# Reshaping a nanobody interface against Q8C9A2

Target, UniProt Q8C9A2: PPEETLSLWKGEQARLKARVVDRDTEAWQRDPSFSGLQKVGGVDVSFVKGDSVRACASLVVLSYPELKVVYEDSRMVGLKAPYVSGFLAFREVPFLVELVQRLQEKEPDLMPQVVLVDGNGVLHQRGFGVACHLGVLTELPCIGVAKKLLQVDGLENNALHKEKIVLLQAGGDTFPLIGSSGTVLGMALRSHDHSTKPLYVSVGHRISLEVAVRLTHHCCRFRIPEPIRQADIRSREYI

Starting nanobody (VHH): QVQLQESGGGLVQAGGSLRLSCTTSGFTFSSFAFSWFRQAPGEEREFVGMISASGDTISYADSVKGRFTISRDNAKNTFYLQMNSLKTEDTAVYYCARDFVTNSGWGYDNWFDPWGQGTQVTVSS

In silico complex, binder last:
């Protein structure tokens, strides 16, 4: 894209990043068993194969702890912004915000108390991934859950990283992703006893990393947390 | 019986060098990665660097890159922190720790086990 667009996006990213809250803000988050948590959201954007413009955006809300779908909304959308590494959220977040707005209008009692997002939160080139972006714009607690390690701030998928993955033996096992800045950017999580590929969990908004990791693990019937999995299933049905 | 013990701390002039050692016992040294941390009074514990079990992969905090070097000697069950070009802001208690994966708790005291007792490094101007 034009240099002017990238400059505007960098500026907007920085402005929104200042609004991120990386600590617990809700009573249920402070309870060891998440008492008071009843509704967990998941979002997905899935692309039509071979088509850089058409996608399906989905929002699901699941009951907690039952993890049963209680709300779903899927829409075919046309992406307007070009793909640019580090700025992926500018393509997708407006449609996810619209889905949240539609939920508020249609079924406000089903508004999720936290949203799991397929992608990174603060574990990002500029500390502001898609989960942060959605969280700030909606003011919902958001968790970033990535399937691959984003190699930023000295984090690399190298021999040391692979050694640590081998040490994850059971569902719930984690290790910290410590960047060269000295900051814990996220956690690698073995989400299920039968999954050897970890997830990479990072804060989006209005949640501590510890709570984000614990909730993500509790939401996993499979490698991928159920809210994200159900959103992905709905999106794939439309494309 | 599982132990880590730091040594080599002391007082040094700014611009000087020190070498810290972490001697280990009670486990198979070559099977583990190890880390150095430091803590100044009133500050949180700060990551300094980490070395893989093989010794082939080493990572450093930005604040020490280019000045500090981590190495290990499997024959002596010891790993090291060579600190060069020391600055007054490097003054801290330095801790070694064995990299440890667990589902039993949160924070550095649970992500690394065991920890050494620490050695004081003081850098005077």
């Amino acid at each position: 894209p034009p240099e002017e667009t990238l400059s505007l996006w960098k500026g907007e990213q920085a402005r929104l990043k200042a609004r991120v809250v990386d600590r617990d803000t809700e009573a249920w988050q402070r309870d060891p068993s998440f008492s008071g948590l009843q509704k967990v959201g998941g979002v997905d954007v899935s692309f039509v194969k071979g088509d850089s413009v058409r996608a399906c955006a989905s929002l699901v809300v699941l009951s907690y702890p039952e993890l049963k779908v209680v709300y779903e909304d899927s829409r075919m959308v046309g992406l307007k912004a070009p793909y640019v590494s580090g700025f992926l959220a500018f393509r997708e977040v407006p449609f996810l915000v619209e889905l949240v707005q539609r939920l508020q209008e249609k079924e406000p009692d089903l508004m999720p108390q936290v949203v799991l997002v397929d992608g990174n939160g603060v574990l990002h080139q500029r500390g502001f991934g898609v989960a942060c972006h959605l969280g700030v714009l909606t003011e919902l607690p958001c968790i970033g859950v990535a399937k691959k390690l984003l190699q930023v701030d000295g984090l690399e998928n190298n021999a040391l990283h692979k050694e640590k993955i081998v040490l994850l033996q059971a569902g719930g096992d984690t290790f910290p992703l410590i960047g060269s800045s000295g900051t814990v950017l996220g956690m690698a999580l073995r989400s299920h006893d039968h999954s050897t590929k970890p997830l990479y969990v990072s804060v989006g908004h209005r949640i501590s990393l510890e709570v984000a990791v614990r909730l993500t693990h509790h939401c996993c019937r499979f490698r991928i947390p159920e809210p994200i999995r159900q959103a992905d299933i709905r999106s794939r049905e439309y494309i | 019986q599982v132990q880590l013990q730091e040594s080599g701390g002391g007082l040094v002039q700014a611009g000087g060098s020190l070498r810290l050692s972490c001697t280990t016992s009670g486990f198979t040294f070559s099977s583990f990665a190890f880390s150095w941390f430091r803590q100044a009074p009133g500050e949180e514990r700060e990551f300094v660097g980490m070395i893989s079990a093989s010794g082939d992969t080493i990572s450093y905090a930005d604040s020490v890159k280019g000045r500090f070097t981590i190495s290990r000697d499997n024959a002596k069950n010891t790993f090291y922190l060579q600190m060069n070009s020391l600055k007054t802001e490097d003054t801290a208690v330095y801790y070694c720790a064995r990299d440890f994966v667990t589902n039993s708790g949160w924070g550095y005291d649970n992500w690394f086990d065991p920890w050494g007792q620490g050695t004081q490094v003081t850098v005077s101007s």

The target site spans a helix bearing Leu160, Glu163 and Lys164, a strand from Gly172 to Ile178, adjoining loops, and a largely hydrophobic patch around Met187 and Leu209. Numbering is sequential along each chain and follows no antibody scheme. All structures and binding effects here are computed predictions, not experimental results.

## 1. Position 108

Problem: What follows from changing the binder's CDR3 tyrosine 108 to phenylalanine?

Solution: Predicted binding is weaker. Both rings only graze target Ile178 and Val184. A faint contact with target Gly182 disappears, while binder Asn103 gains a hydrogen bond to target Asp173. These shifts do not readily explain the decline.

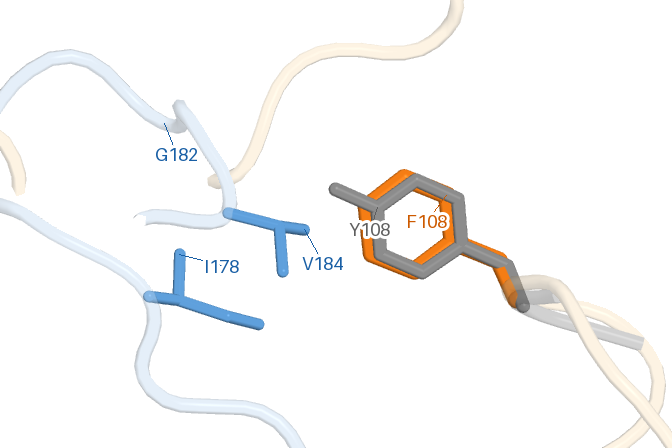
Tyrosine 108 (gray) to phenylalanine (orange), with target Ile178, Gly182 and Val184 (blue). These views use one predicted model apiece and draw its polar contacts as dashes; the description keeps to bonds found in a majority of the models.

## 2. Position 59

Problem: How does a candidate changing CDR2 serine 59 to arginine fare?

Solution: Predicted binding is far stronger, making this the running best. Serine only brushes target Leu160. Arginine rests against it and hydrogen-bonds to the target backbone at Gly154 and Ile178. Its longer reach apparently outweighs a lost hydrogen bond between binder Asp62 and target Ser180.

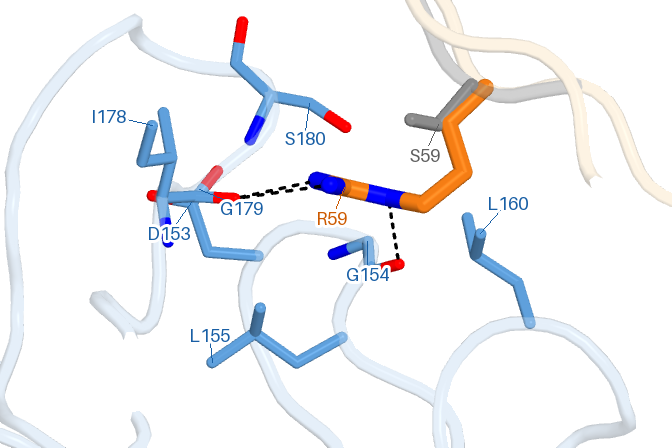
Serine 59 to arginine, with target Gly154, Leu160 and Ile178.

## 3. Position 103

Problem: What about CDR3 asparagine 103 to serine?

Solution: The replacement leaves predicted binding much weaker. Asparagine lies against target Gly172 and Asp173. Serine may be too short to do so, but the candidate cannot be placed reliably.

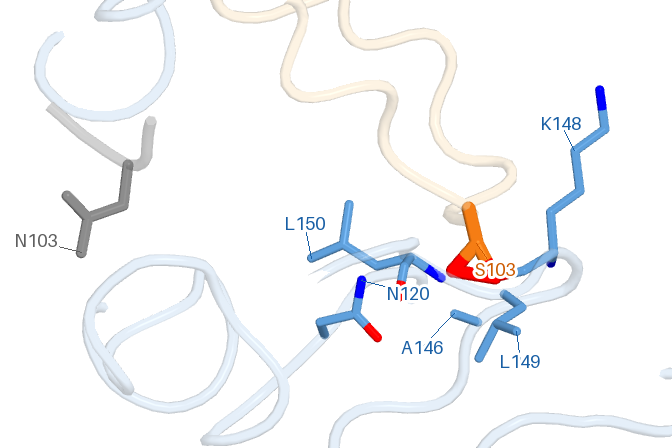
Asparagine 103 to serine, old binder overlaid on the new pose, with target Asn120, Lys148 and Leu150.

## 4. Position 103

Problem: And asparagine 103 to glutamate?

Solution: Again, predicted binding is far weaker. No dependable pose emerges, though a negative charge beside target Asp173 would plausibly be repelled where neutral asparagine is not.

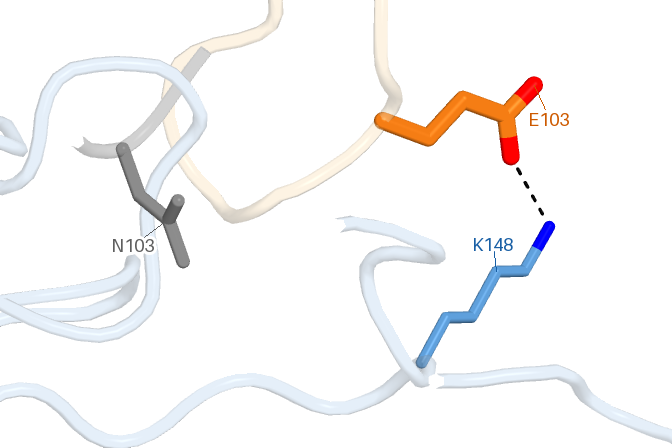
Asparagine 103 to glutamate, old binder overlaid on the new pose, with target Lys148.

## 5. Position 106

Problem: What does changing CDR3 tryptophan 106 to lysine do?

Solution: It makes predicted binding much weaker. Tryptophan covers target Met187, Leu209 and Glu210. Lysine's placement is uncertain, but a slender, charged chain probably cannot replace that broad ring surface.

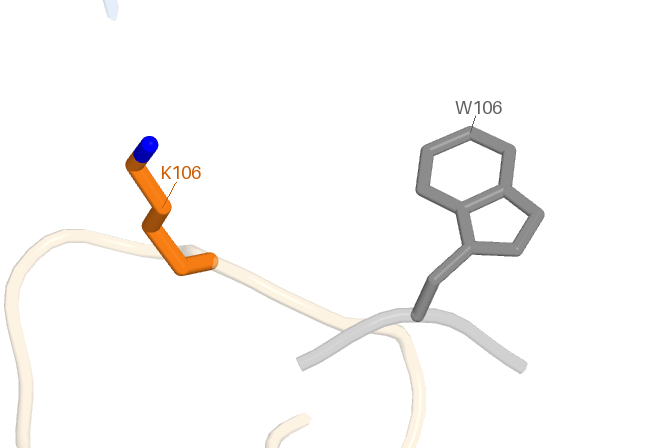
Tryptophan 106 to lysine, old binder overlaid on the new pose.

## 6. Position 112

Problem: How does CDR3 phenylalanine 112 to tryptophan turn out?

Solution: Far weaker predicted binding results. Phenylalanine makes a hydrophobic contact with target Ile178. The larger ring may not fit, although the modelled pose is too doubtful to tell.

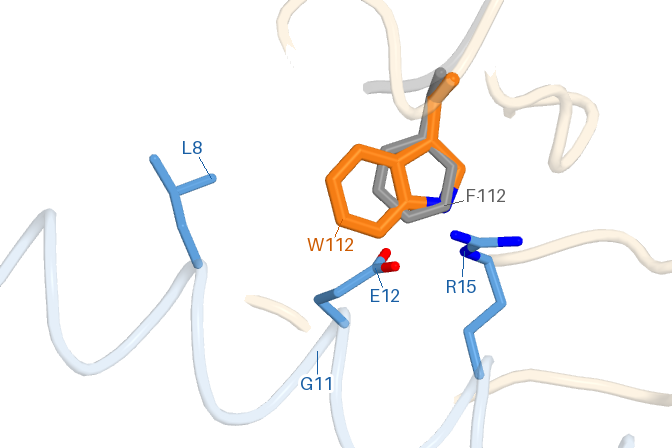
Phenylalanine 112 to tryptophan, old binder overlaid on the new pose, with target Leu8, Glu12 and Arg15.

## 7. Position 54

Problem: What comes of changing CDR2 serine 54 to asparagine?

Solution: Predicted binding is much weaker. Serine only skims target Glu163, and the candidate has no trustworthy pose, so the contacts leave this loss unexplained.

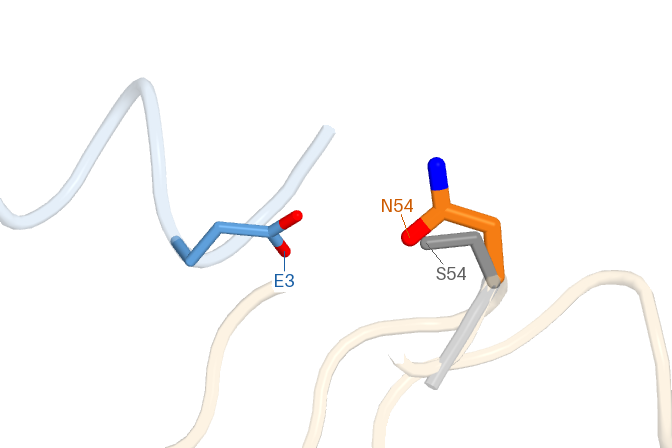
Serine 54 to asparagine, old binder overlaid on the new pose, with target Glu3.

## 8. Position 53

Problem: Next door, what about alanine 53 to serine?

Solution: Stronger predicted binding makes this the running best. The binder's backbone hydrogen bond to target Glu163 remains, and the new hydroxyl adds another to that residue, probably accounting for the gain.

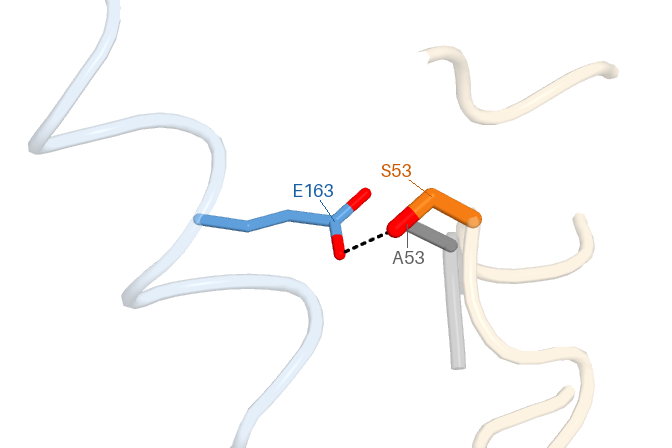
Alanine 53 to serine, with target Glu163.

## 9. Position 50

Problem: What happens on changing CDR2 methionine 50 to phenylalanine?

Solution: Predicted binding becomes far weaker. Flexible methionine nestles against target Leu160. A rigid ring may crowd that space, though the new arrangement is unreliable.

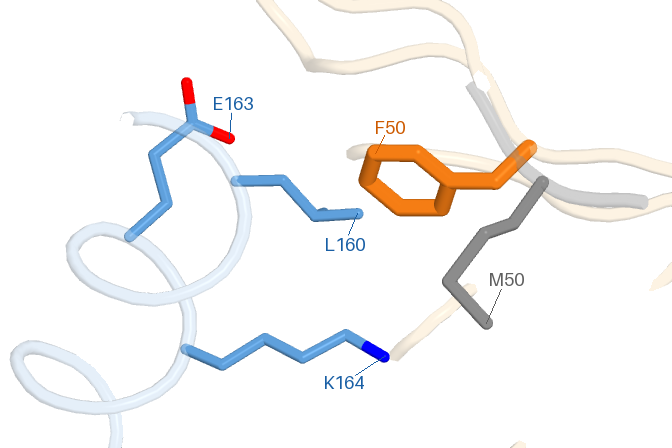
Methionine 50 to phenylalanine, with target Leu160, Glu163 and Lys164.

## 10. Positions 52 and 53

Problem: How do serine 52 to glycine and serine 53 to tyrosine fare together in CDR2?

Solution: The pair gives much weaker predicted binding. Glycine retains little of serine's contact with target Leu160. Tyrosine leans on target Glu163 and Leu167 and keeps the backbone hydrogen bond, but loses the side-chain one. Binder Tyr60 and Asp62 also lose backbone hydrogen bonds to target Ser180. Either replacement, or both, could be responsible.

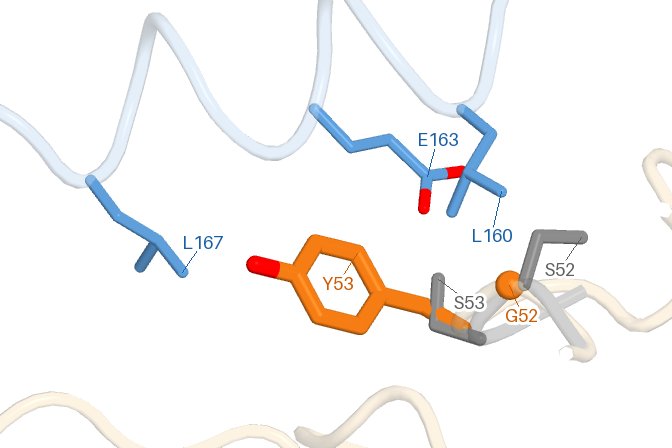
Serine 52 to glycine and serine 53 to tyrosine, with target Leu160, Glu163 and Leu167.

## 11. Positions 32 and 50

Problem: What about CDR1 phenylalanine 32 to tyrosine alongside CDR2 methionine 50 to glutamate?

Solution: Predicted binding is stronger, and both join the running best. Tyr32 lightly touches target Glu163, whereas phenylalanine has no lasting contact. Glu50 preserves the contact with target Leu160 and forms a salt bridge to target Lys164, which loses its bridge to binder Asp99. The new charge pairing may help, but neither replacement is tested alone.

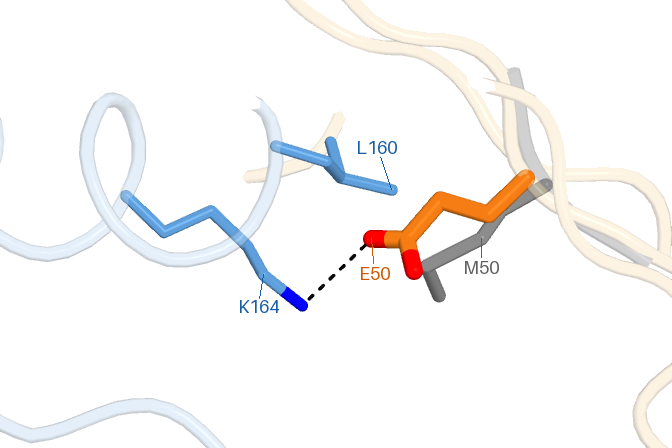
Methionine 50 to glutamate, with target Leu160 and Lys164.

## 12. Position 111

Problem: What is the effect of CDR3 tryptophan 111 to arginine?

Solution: This candidate's predicted binding is far weaker. Tryptophan sits on target Pro176, Val184 and Met187, while arginine finds no stable partner, presumably because charge suits this nonpolar surface poorly. Binder Val101 also loses contact with target Leu167 and Leu168.

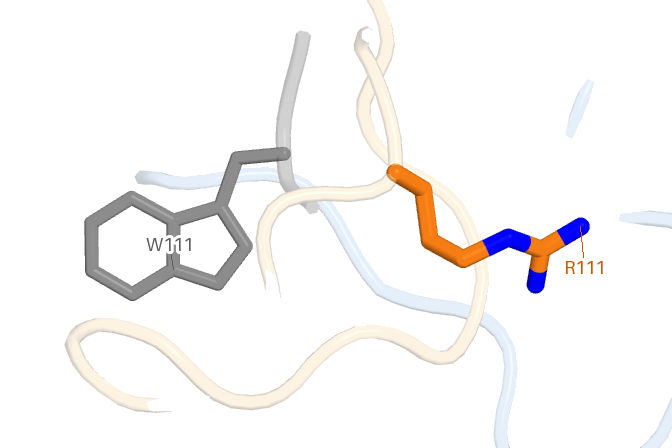
Tryptophan 111 to arginine, old binder overlaid on the new pose.

## 13. Position 106

Problem: How does CDR3 tryptophan 106 to arginine compare with the running best?

Solution: Its predicted binding is weaker. The ring's contacts with target Met187, Leu209, Glu210 and Val213 shrink to a glancing touch on Glu210, and binder Thr102 loses its backbone pairing with target Thr174. As with lysine, positive charge seems a poor substitute for aromatic packing.

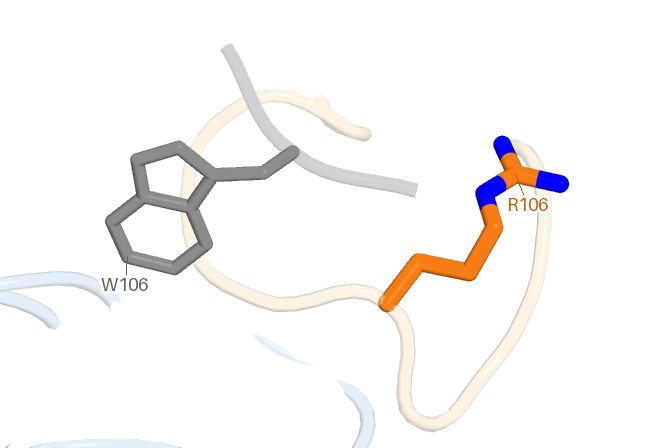
Tryptophan 106 to arginine, old binder overlaid on the new pose.

## 14. Position 103

Problem: What does CDR3 asparagine 103 to tyrosine do?

Solution: Predicted binding is about the same, so the running best keeps asparagine. Tyrosine preserves the contact with target Gly172 and adds packing and a hydrogen bond at target His217, without evident benefit. This position may need a neutral side chain longer than serine.

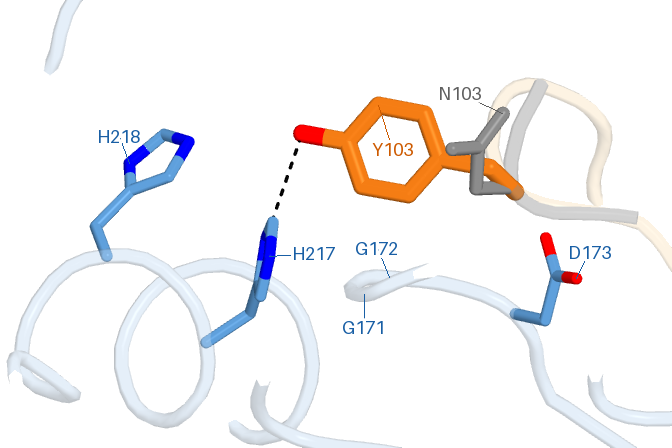
Asparagine 103 to tyrosine, with target Gly172, Asp173 and His217.

## What this target wants

The best design is candidate 11, with far stronger predicted binding than the start. It carries Tyr32, Glu50, Ser53 and Arg59.

Its sequence: QVQLQESGGGLVQAGGSLRLSCTTSGFTFSSYAFSWFRQAPGEEREFVGEISSSGDTIRYADSVKGRFTISRDNAKNTFYLQMNSLKTEDTAVYYCARDFVTNSGWGYDNWFDPWGQGTQVTVSS

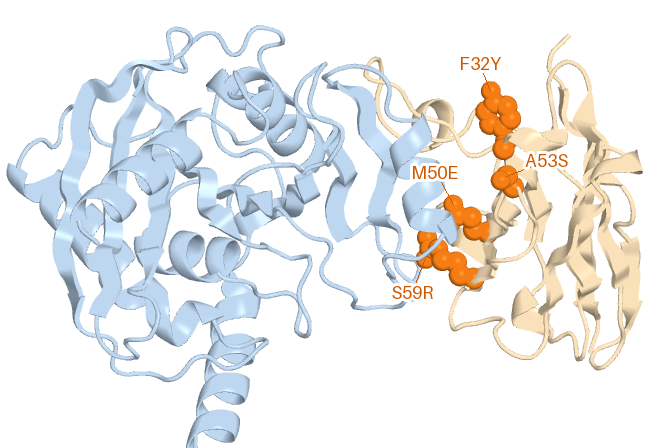
The final complex, target pale blue and binder pale orange, with changed side chains as orange spheres.

In the binder's CDR2, the predictions favor matched polar groups: Arg59 reaching the target backbone, a small hydroxyl at 53 for target Glu163 and, tested only with Tyr32, Glu50 facing target Lys164.

In CDR3, they favor aromatic packing: Trp106 and Trp111 around target Met187, and Phe112 on target Ile178. Binder Val101, Thr102 and framework Phe37, Phe47 and Asp62 also make contact but are untested. Position 103 accepts asparagine or tyrosine.

The predictions disfavor positive charge in place of either tryptophan, serine or glutamate at 103, phenylalanine at 50 or 108, tryptophan at 112, asparagine at 54, and Gly52 combined with Tyr53.